Tuning a minibinder against an ABC transporter ATPase

The target is an ABC transporter ATPase from Lutimonas, or possibly one domain of it.

Target sequence: MMVSLQDMGPESKVYIFPSSRKFYTDELPVLEKKALKFCKEFKGVKTFFELRYGRFLVFIVSELTVLDLDQHNQLITFIQDLEKEFQLVLLDKVNVSFKQGEYVQMKEIPDFKKLIKNKGVSVKTVVFDHMINTKYEYENAWEMPAGQSWLAHFFN

Starting minibinder: SEELERRIREVEEAIEQPPFLLEAMQEVERLLGIVAREGGNSPEADRIIERLLELNAEAVAVIRRQNQ

Modelled complex:
Amino acid sequence: MMVSLQDMGPESKVYIFPSSRKFYTDELPVLEKKALKFCKEFKGVKTFFELRYGRFLVFIVSELTVLDLDQHNQLITFIQDLEKEFQLVLLDKVNVSFKQGEYVQMKEIPDFKKLIKNKGVSVKTVVFDHMINTKYEYENAWEMPAGQSWLAHFFN
Amino acid sequence: SEELERRIREVEEAIEQPPFLLEAMQEVERLLGIVAREGGNSPEADRIIERLLELNAEAVAVIRRQNQ
């Protein structure tokens, strides 16, 4: 059951699936229709869904709900179905995501460290903290300068 | 630390006997953050990061086999 973000508590659980590519504009209506259908069919669970920067699929689940195994697997299956339909990767969650101009870029950790050495990124580069767990953290600590982030000590 | 090793072992066990693979993957993400913040560029941190990246790849492979 889909609810507004404002109606979810600050300890609501957040799942972020970074996409290997930006969703095309003509893919957005299909994605939104499928996400709405999933949330409606996710009975007994208050959920919120949004796509950020055309690349991050964000699911938020009410803190009053603990997903059982079947519900957890339903979410995984939904993500895998999206991967197949749109021919992209959503399950590889360990890449470093960062802004470069208007675009979101993603690199494996070793490649991000090479960018640091080559001065392709800096402590001012906005990065995404995909280790956040709660709505509060998502709203307040998801995006930040790299020098203030979990990546800060790579610049030393 | 002993706490870090315990949490890594829990991920390993979750992958081998999986009921909640997405939660195990999120734990890998958290552990990557801890190791990066505490160890930075140290060779010890690099080894742990590499191990955690391998665990993530294993978890994804298990997920993909379950949906075949």

Every structure and every effect on binding described here is a computational prediction, not a measurement.

The first mutant combines L22I, G33K and I49K, and it ranks far lower than the starting design. Originally, binder Leu22 nestles among target Tyr15, Phe17, His72, Leu75 and Ile76, binder Gly33 grazes target Met131 and Trp150, and binder Ile49 rests against target Ile109 and Phe154. The mutant cannot be reliably placed on the target. Charged lysines facing greasy surfaces are a plausible cause, though no single mutation can be blamed. The starting design remains the parent sequence, the one on which new mutations are made.

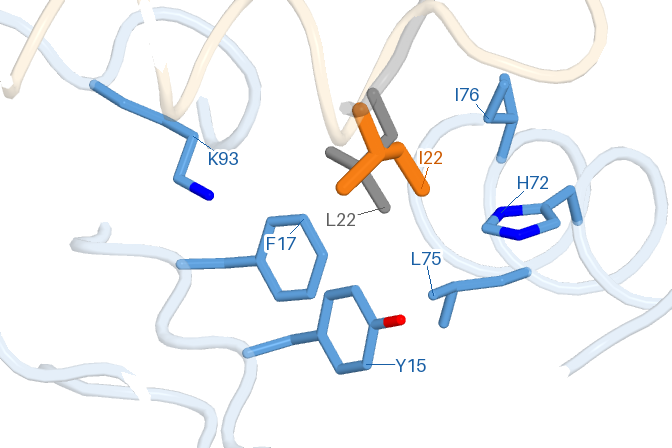
L22I beside target Tyr15, Phe17, His72, Leu75 and Ile76, with the old side chain in gray, the new one in orange and target residues in blue. The close-ups each come from a single predicted structure, whose polar contacts are dashed; the text counts only contacts that most of the models share.

Together, F20Y, E23K and R64G are expected to reduce affinity. Binder Glu23 loses its salt bridge to target Lys13 and its hydrogen bond to target Tyr15, while removing binder Arg64 ends a salt bridge to target Glu83. Where binder Phe20 touched target Asp68, Leu69 and His72, tyrosine keeps only Leu69. The lost charge pairs may explain the decline, but their effect is not isolated.

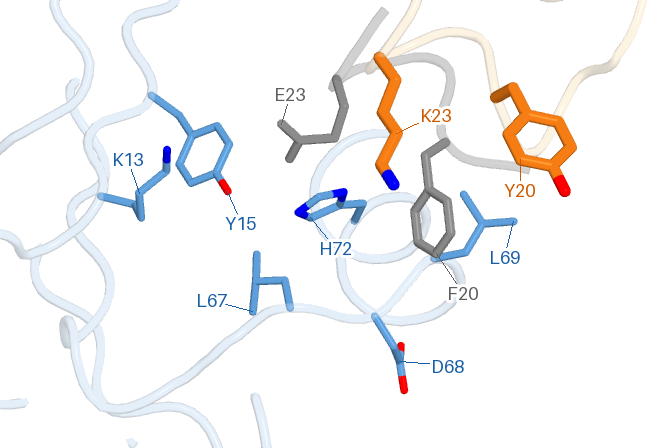
F20Y and E23K with target Lys13, Tyr15, Asp68, Leu69 and His72.

The mutant carrying G33A and V60I is expected to be a stronger binder. Alanine gives binder position 33 a methyl group that settles against target Met131 and Trp150, which glycine hardly reached. Binder Ile60 keeps valine's contact with target Leu91 and extends to Asp92. Better filling of the interface probably helps, as may alanine's greater preference for a helix. Both mutations enter the parent sequence.

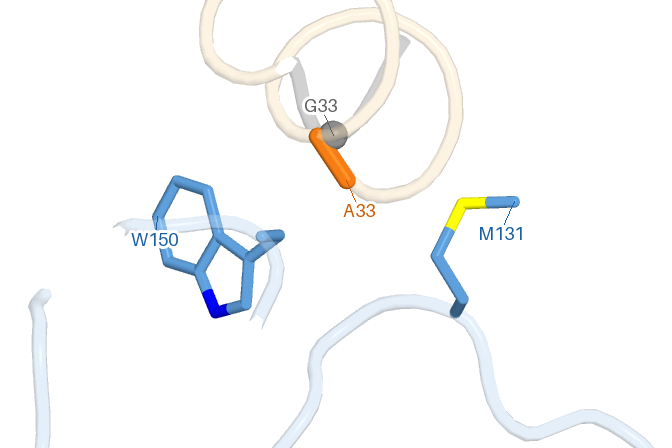
G33A with target Met131 and Trp150.

Q26L leaves predicted affinity about the same. Binder Gln26 hydrogen bonds to the backbone of target Val14 and lies against target Tyr15. Leucine keeps the ring contact but cannot form the bond, which suggests that this bond adds little. The parent sequence keeps glutamine.

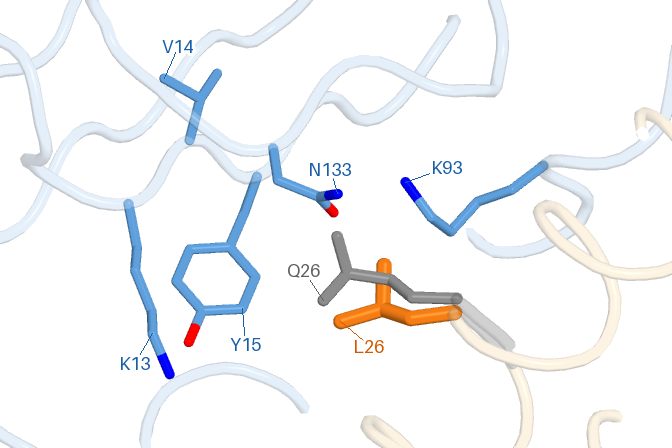
Q26L near target Lys13, Val14, Tyr15, Lys93 and Asn133.

Combining L22K, A36E and I49V is expected to reduce affinity sharply. No dependable complex emerges, so only the old contacts offer clues. Binder Leu22 occupied the hydrophobic patch around target Tyr15, Phe17 and Ile76, and binder Ala36 sat against target Trp150 and Phe154. Burying a charge at either site is likely to be costly, and valine at binder position 49 offers less surface to target Ile109 and Phe154.

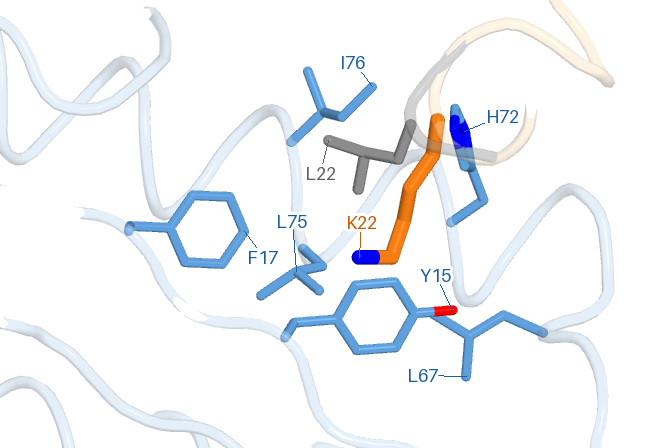
L22K laid onto the parent's pose, with target Tyr15, Phe17, His72, Leu75 and Ile76.

With L32I, the design ranks about level with the parent sequence. Binder Leu32 touches target Val94 and Ile109, whereas isoleucine reaches only Val94, and binder Ile49 also parts from target Ile109. A hydrophobic side chain of the same size seems acceptable here, but the mutation is not kept.

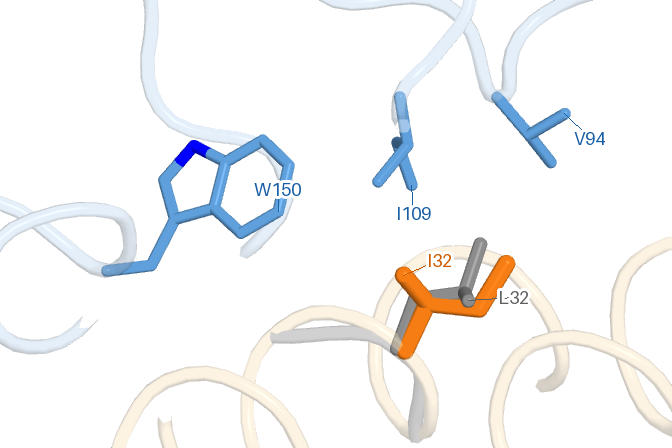
L32I among target Val94, Ile109 and Trp150.

A mutant with R37Y, N41H and D46Q is expected to be a much weaker binder. In the parent sequence, binder Arg37 has a backbone hydrogen bond with target His153. Binder Asn41, in a loop, hydrogen bonds to target Lys113 and the backbone of Phe154, and binder Asp46 forms a salt bridge with the same lysine. The mutant has no trustworthy binding geometry, perhaps because this whole polar network is disturbed at once.

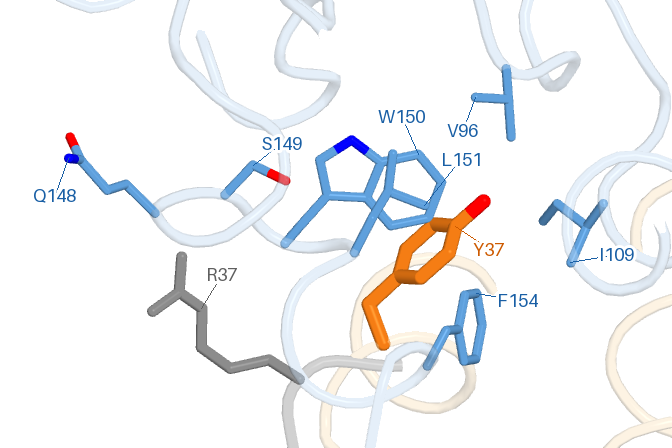
R37Y laid onto the parent's pose, with target Ile109, Trp150, Leu151 and Phe154.

Pairing Q26L with D46P ranks far lower. The model finds no convincing way to seat this binder. Since Q26L alone made little difference, suspicion falls on the proline, which removes the salt bridge from binder Asp46 to target Lys113 and may also distort the binder's third helix.

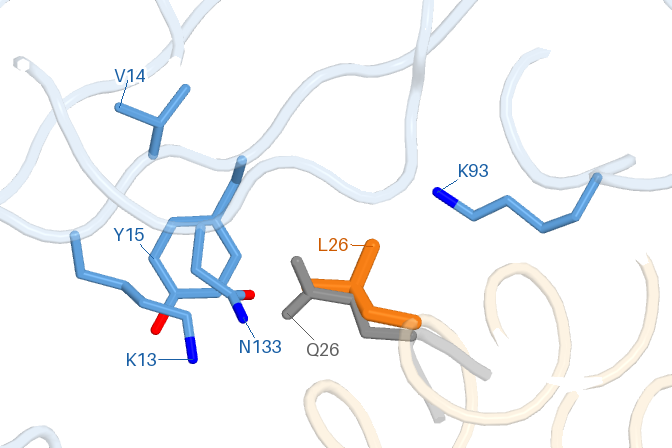
Q26L with target Lys13, Val14, Tyr15, Lys93 and Asn133.

L21F and I60L together are expected to leave affinity roughly unchanged. Binder Leu21 had a backbone hydrogen bond with target His72, while phenylalanine leans on target Ile76 and Leu91. Binder Leu60 meets target Leu91 and Asp92, as isoleucine did. Losses elsewhere, including the salt bridge from binder Glu29 to target Lys93, may offset the new contacts. Neither mutation is retained.

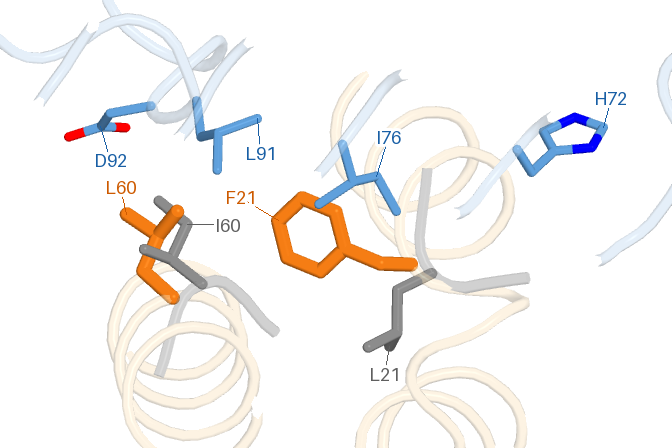
I60L and L21F with target His72, Ile76, Leu91 and Asp92.

L22I with N56K is expected to reduce affinity greatly. Binder Ile22 stays in leucine's patch but no longer reaches target Phe17. Binder Asn56 hydrogen bonded to target Asp92 and touched Val94, whereas lysine bonds to the Asp92 backbone and lies against target Lys93, which loses its salt bridge to binder Glu29. Either the altered branching at position 22 or a positive charge beside a target lysine could be responsible.

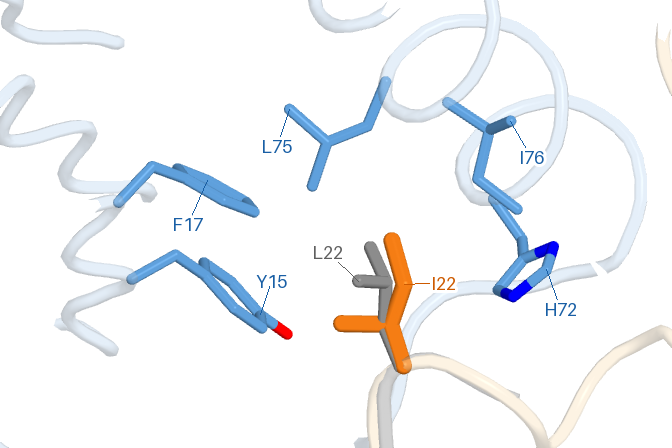
L22I among target Tyr15, Phe17, His72, Leu75 and Ile76.

The I63V mutant ranks about the same as the parent sequence. Binder Ile63, late in the third helix, touches target Ile76 and Gln80, and the shorter valine keeps only Gln80. The extra reach appears to matter little, and the parent sequence stays as it is.

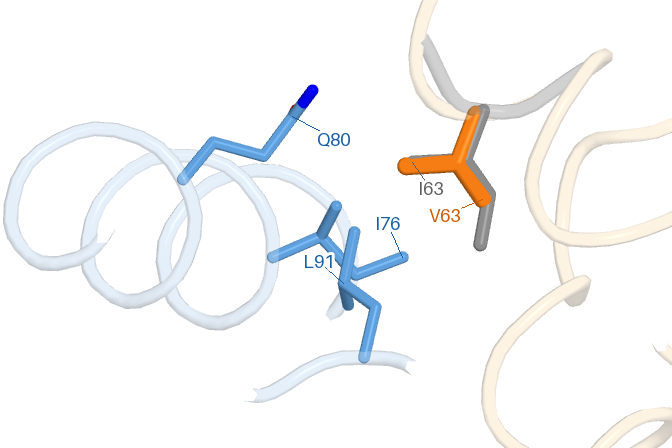
I63V near target Ile76, Gln80 and Leu91.

E29L, R37E and I63A are jointly expected to enhance affinity. Binder Glu29 made a salt bridge with target Lys93 and a hydrogen bond with His130. Leucine gives up those bonds but stays against both residues and adds target Val94. Binder Glu37 rests on target His153 in place of arginine's backbone hydrogen bond, and binder Ala63 trades side-chain contacts for a backbone hydrogen bond with target Gln80. Binder Gln26 also gains hydrogen bonds to target Lys93 and the His130 backbone. Position 29 may suit a hydrophobic residue when a neighbor serves the polar groups, but the credit belongs to the set, which joins the parent sequence.

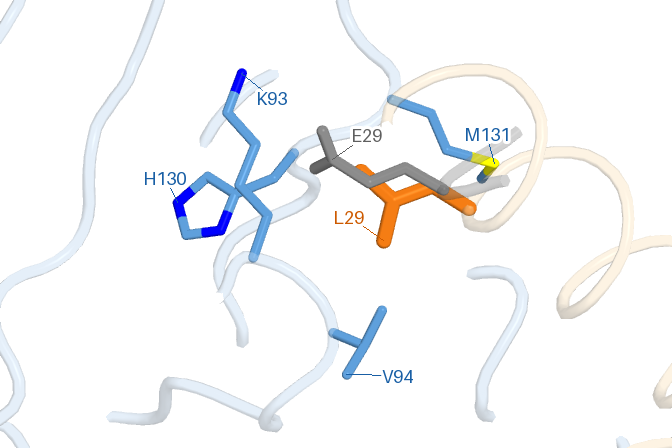
E29L with target Lys93, Val94, His130 and Met131.

Little change in affinity is expected from L53I. Binder Leu53 contacts target Val94 and Pro110, and isoleucine shifts to Ile109 and Pro110. This looks like an even exchange of hydrophobic contacts, and leucine stays.

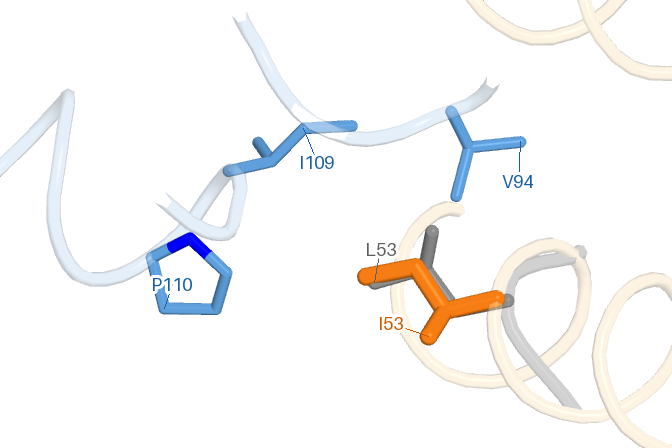
L53I beside target Val94, Ile109 and Pro110.

E37T ranks alongside the parent sequence. Glutamate and threonine at binder position 37 both lie against target His153, so that contact seems to need neither a negative charge nor a long side chain. Glutamate is retained.

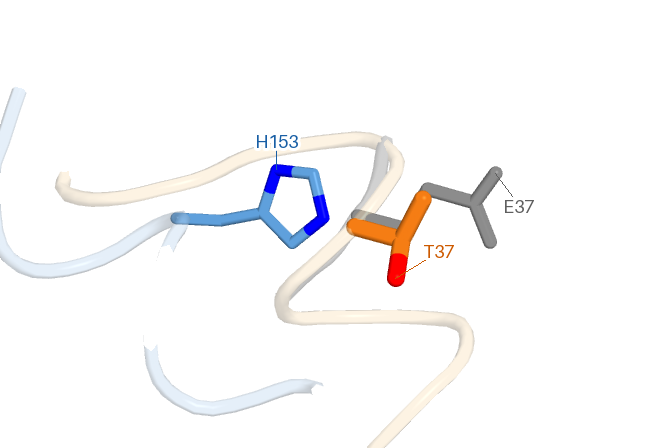
E37T next to target His153.

F20L is expected to make a stronger binder. By now binder Phe20 has no persistent target contact, and leucine only brushes target Leu69, so the local contacts do not explain the gain. It may be indirect: binder Leu22 regains target Leu75 and binder Leu53 picks up target Ile109, although binder Ile60 loses target Leu91. The mutation is carried into the parent sequence.

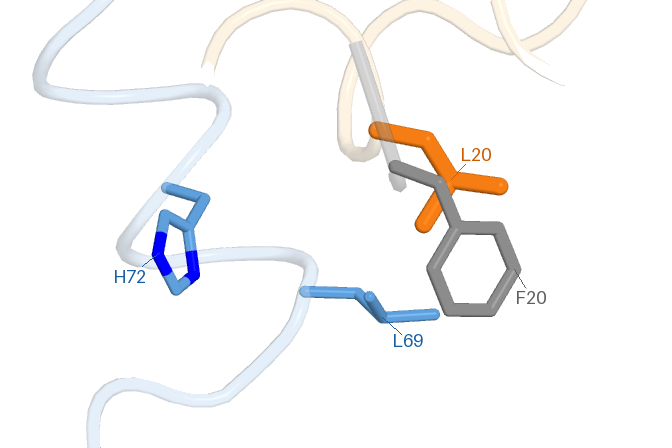
F20L near target Leu69 and His72.

The L32F mutant ranks far lower. Binder Phe32 meets target Val94, Ile109 and Trp150, just as leucine does in the current parent sequence. However, binder Leu53 loses target Val94 and Ile109, and binder Gln26 loses a hydrogen bond to target Asn133. The larger ring probably crowds a surface shared with position 53, and contacts gained elsewhere do not appear to compensate.

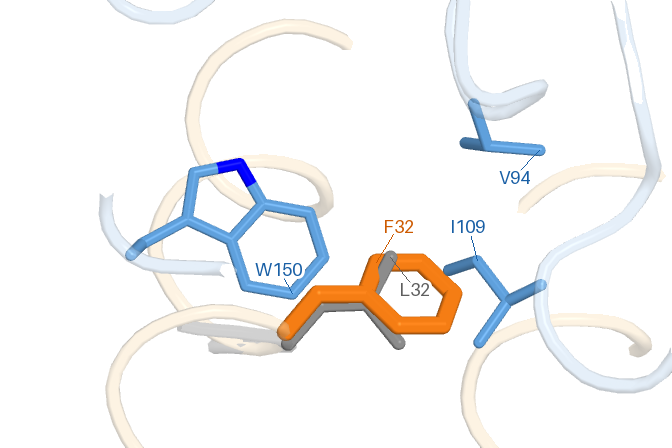
L32F among target Val94, Ile109 and Trp150.

G40A plus L53I is expected to give a weaker binder. Gly40, in the binder's loop, only skims target Lys113, His153 and Phe154, while alanine presses against the latter two. Binder Ile53 keeps target Ile109 and Pro110 but loses Val94. L53I was neutral in an earlier parent sequence, which makes the loop mutation the likelier cause despite its closer contact.

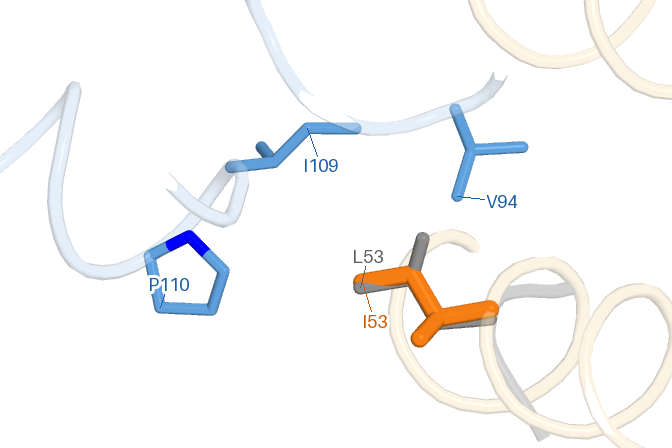
L53I with target Val94, Ile109 and Pro110.

When L32F is combined with L53I, the design ranks lower than the parent sequence. Binder Phe32 again covers target Val94, Ile109 and Trp150, leaving binder Ile53 with only target Pro110. The drop is smaller than for L32F alone, so isoleucine may accommodate the ring somewhat better, but the pair of leucines is still favored.

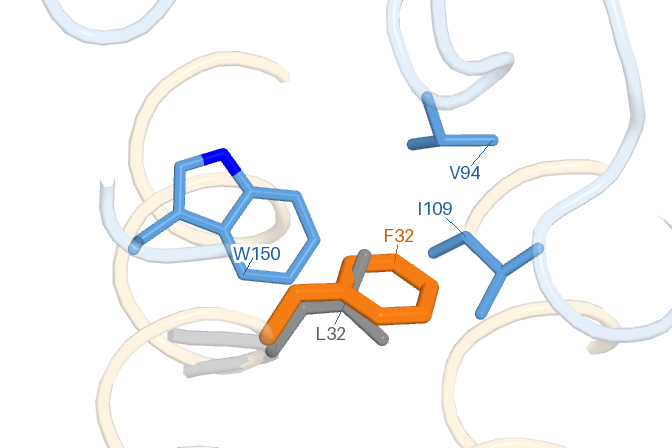
L32F with target Val94, Ile109 and Trp150.

G40A alone is expected to reduce affinity substantially. In place of glycine's glancing contacts, binder Ala40 has a backbone hydrogen bond with target Lys113 and touches target Phe154, and the binder sits differently on the target. Glycine permits backbone angles that alanine disfavors, and the loop may depend on them. The contacts do not explain why the penalty was milder with L53I present.

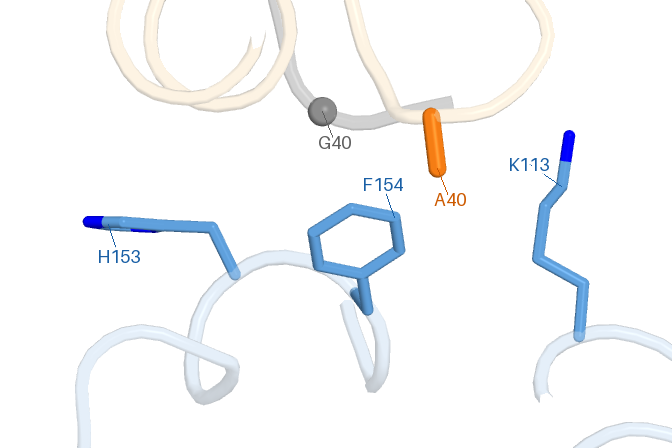
G40A beside target Lys113, His153 and Phe154.

The best design overall carries F20L, E29L, G33A, R37E, V60I and I63A. It ranks far higher than the starting design, and its interface is predicted with confidence.

Final sequence: SEELERRIREVEEAIEQPPLLLEAMQEVLRLLAIVAEEGGNSPEADRIIERLLELNAEAIAVARRQNQ

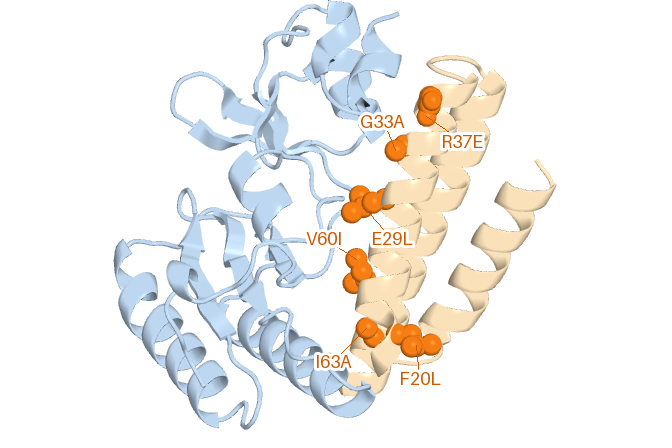
The final complex, with the target in pale blue, the binder in pale orange and side chains that differ from the start as orange spheres.

For this target, the predictions favor a binder whose second and third helices present well-sized hydrophobic side chains. Binder Leu22 fits target Tyr15, Phe17, Leu75 and Ile76, and every mutant that replaces it ranks far lower, though always with other mutations present. Binder Leu29, Leu32 and Leu53 gather around target Val94. Small binder residues, Ala33 and Ala36, suit the surface formed by target Met131, Trp150 and Phe154, with binder Ile49 alongside.

The favored polar contacts run from binder Asn41 and Asp46 to target Lys113, from binder Asn56 to target Asp92, and from binder Gln26 to target Lys93, His130 and Asn133, although their separate contributions are unresolved. The binder's loop does best with glycine at position 40, and leucine outranks phenylalanine at its peripheral position 20. Binder positions 37, 60 and 63 appear more forgiving.

The predictions argue against an aromatic ring at binder position 32 and even an added methyl group at 40. With less certainty, because the mutations came in groups, they also disfavor charges at binder positions 22, 33, 36 and 49, lysine at 56, proline at 46, and removing the salt bridges of binder Glu23 and Arg64 together.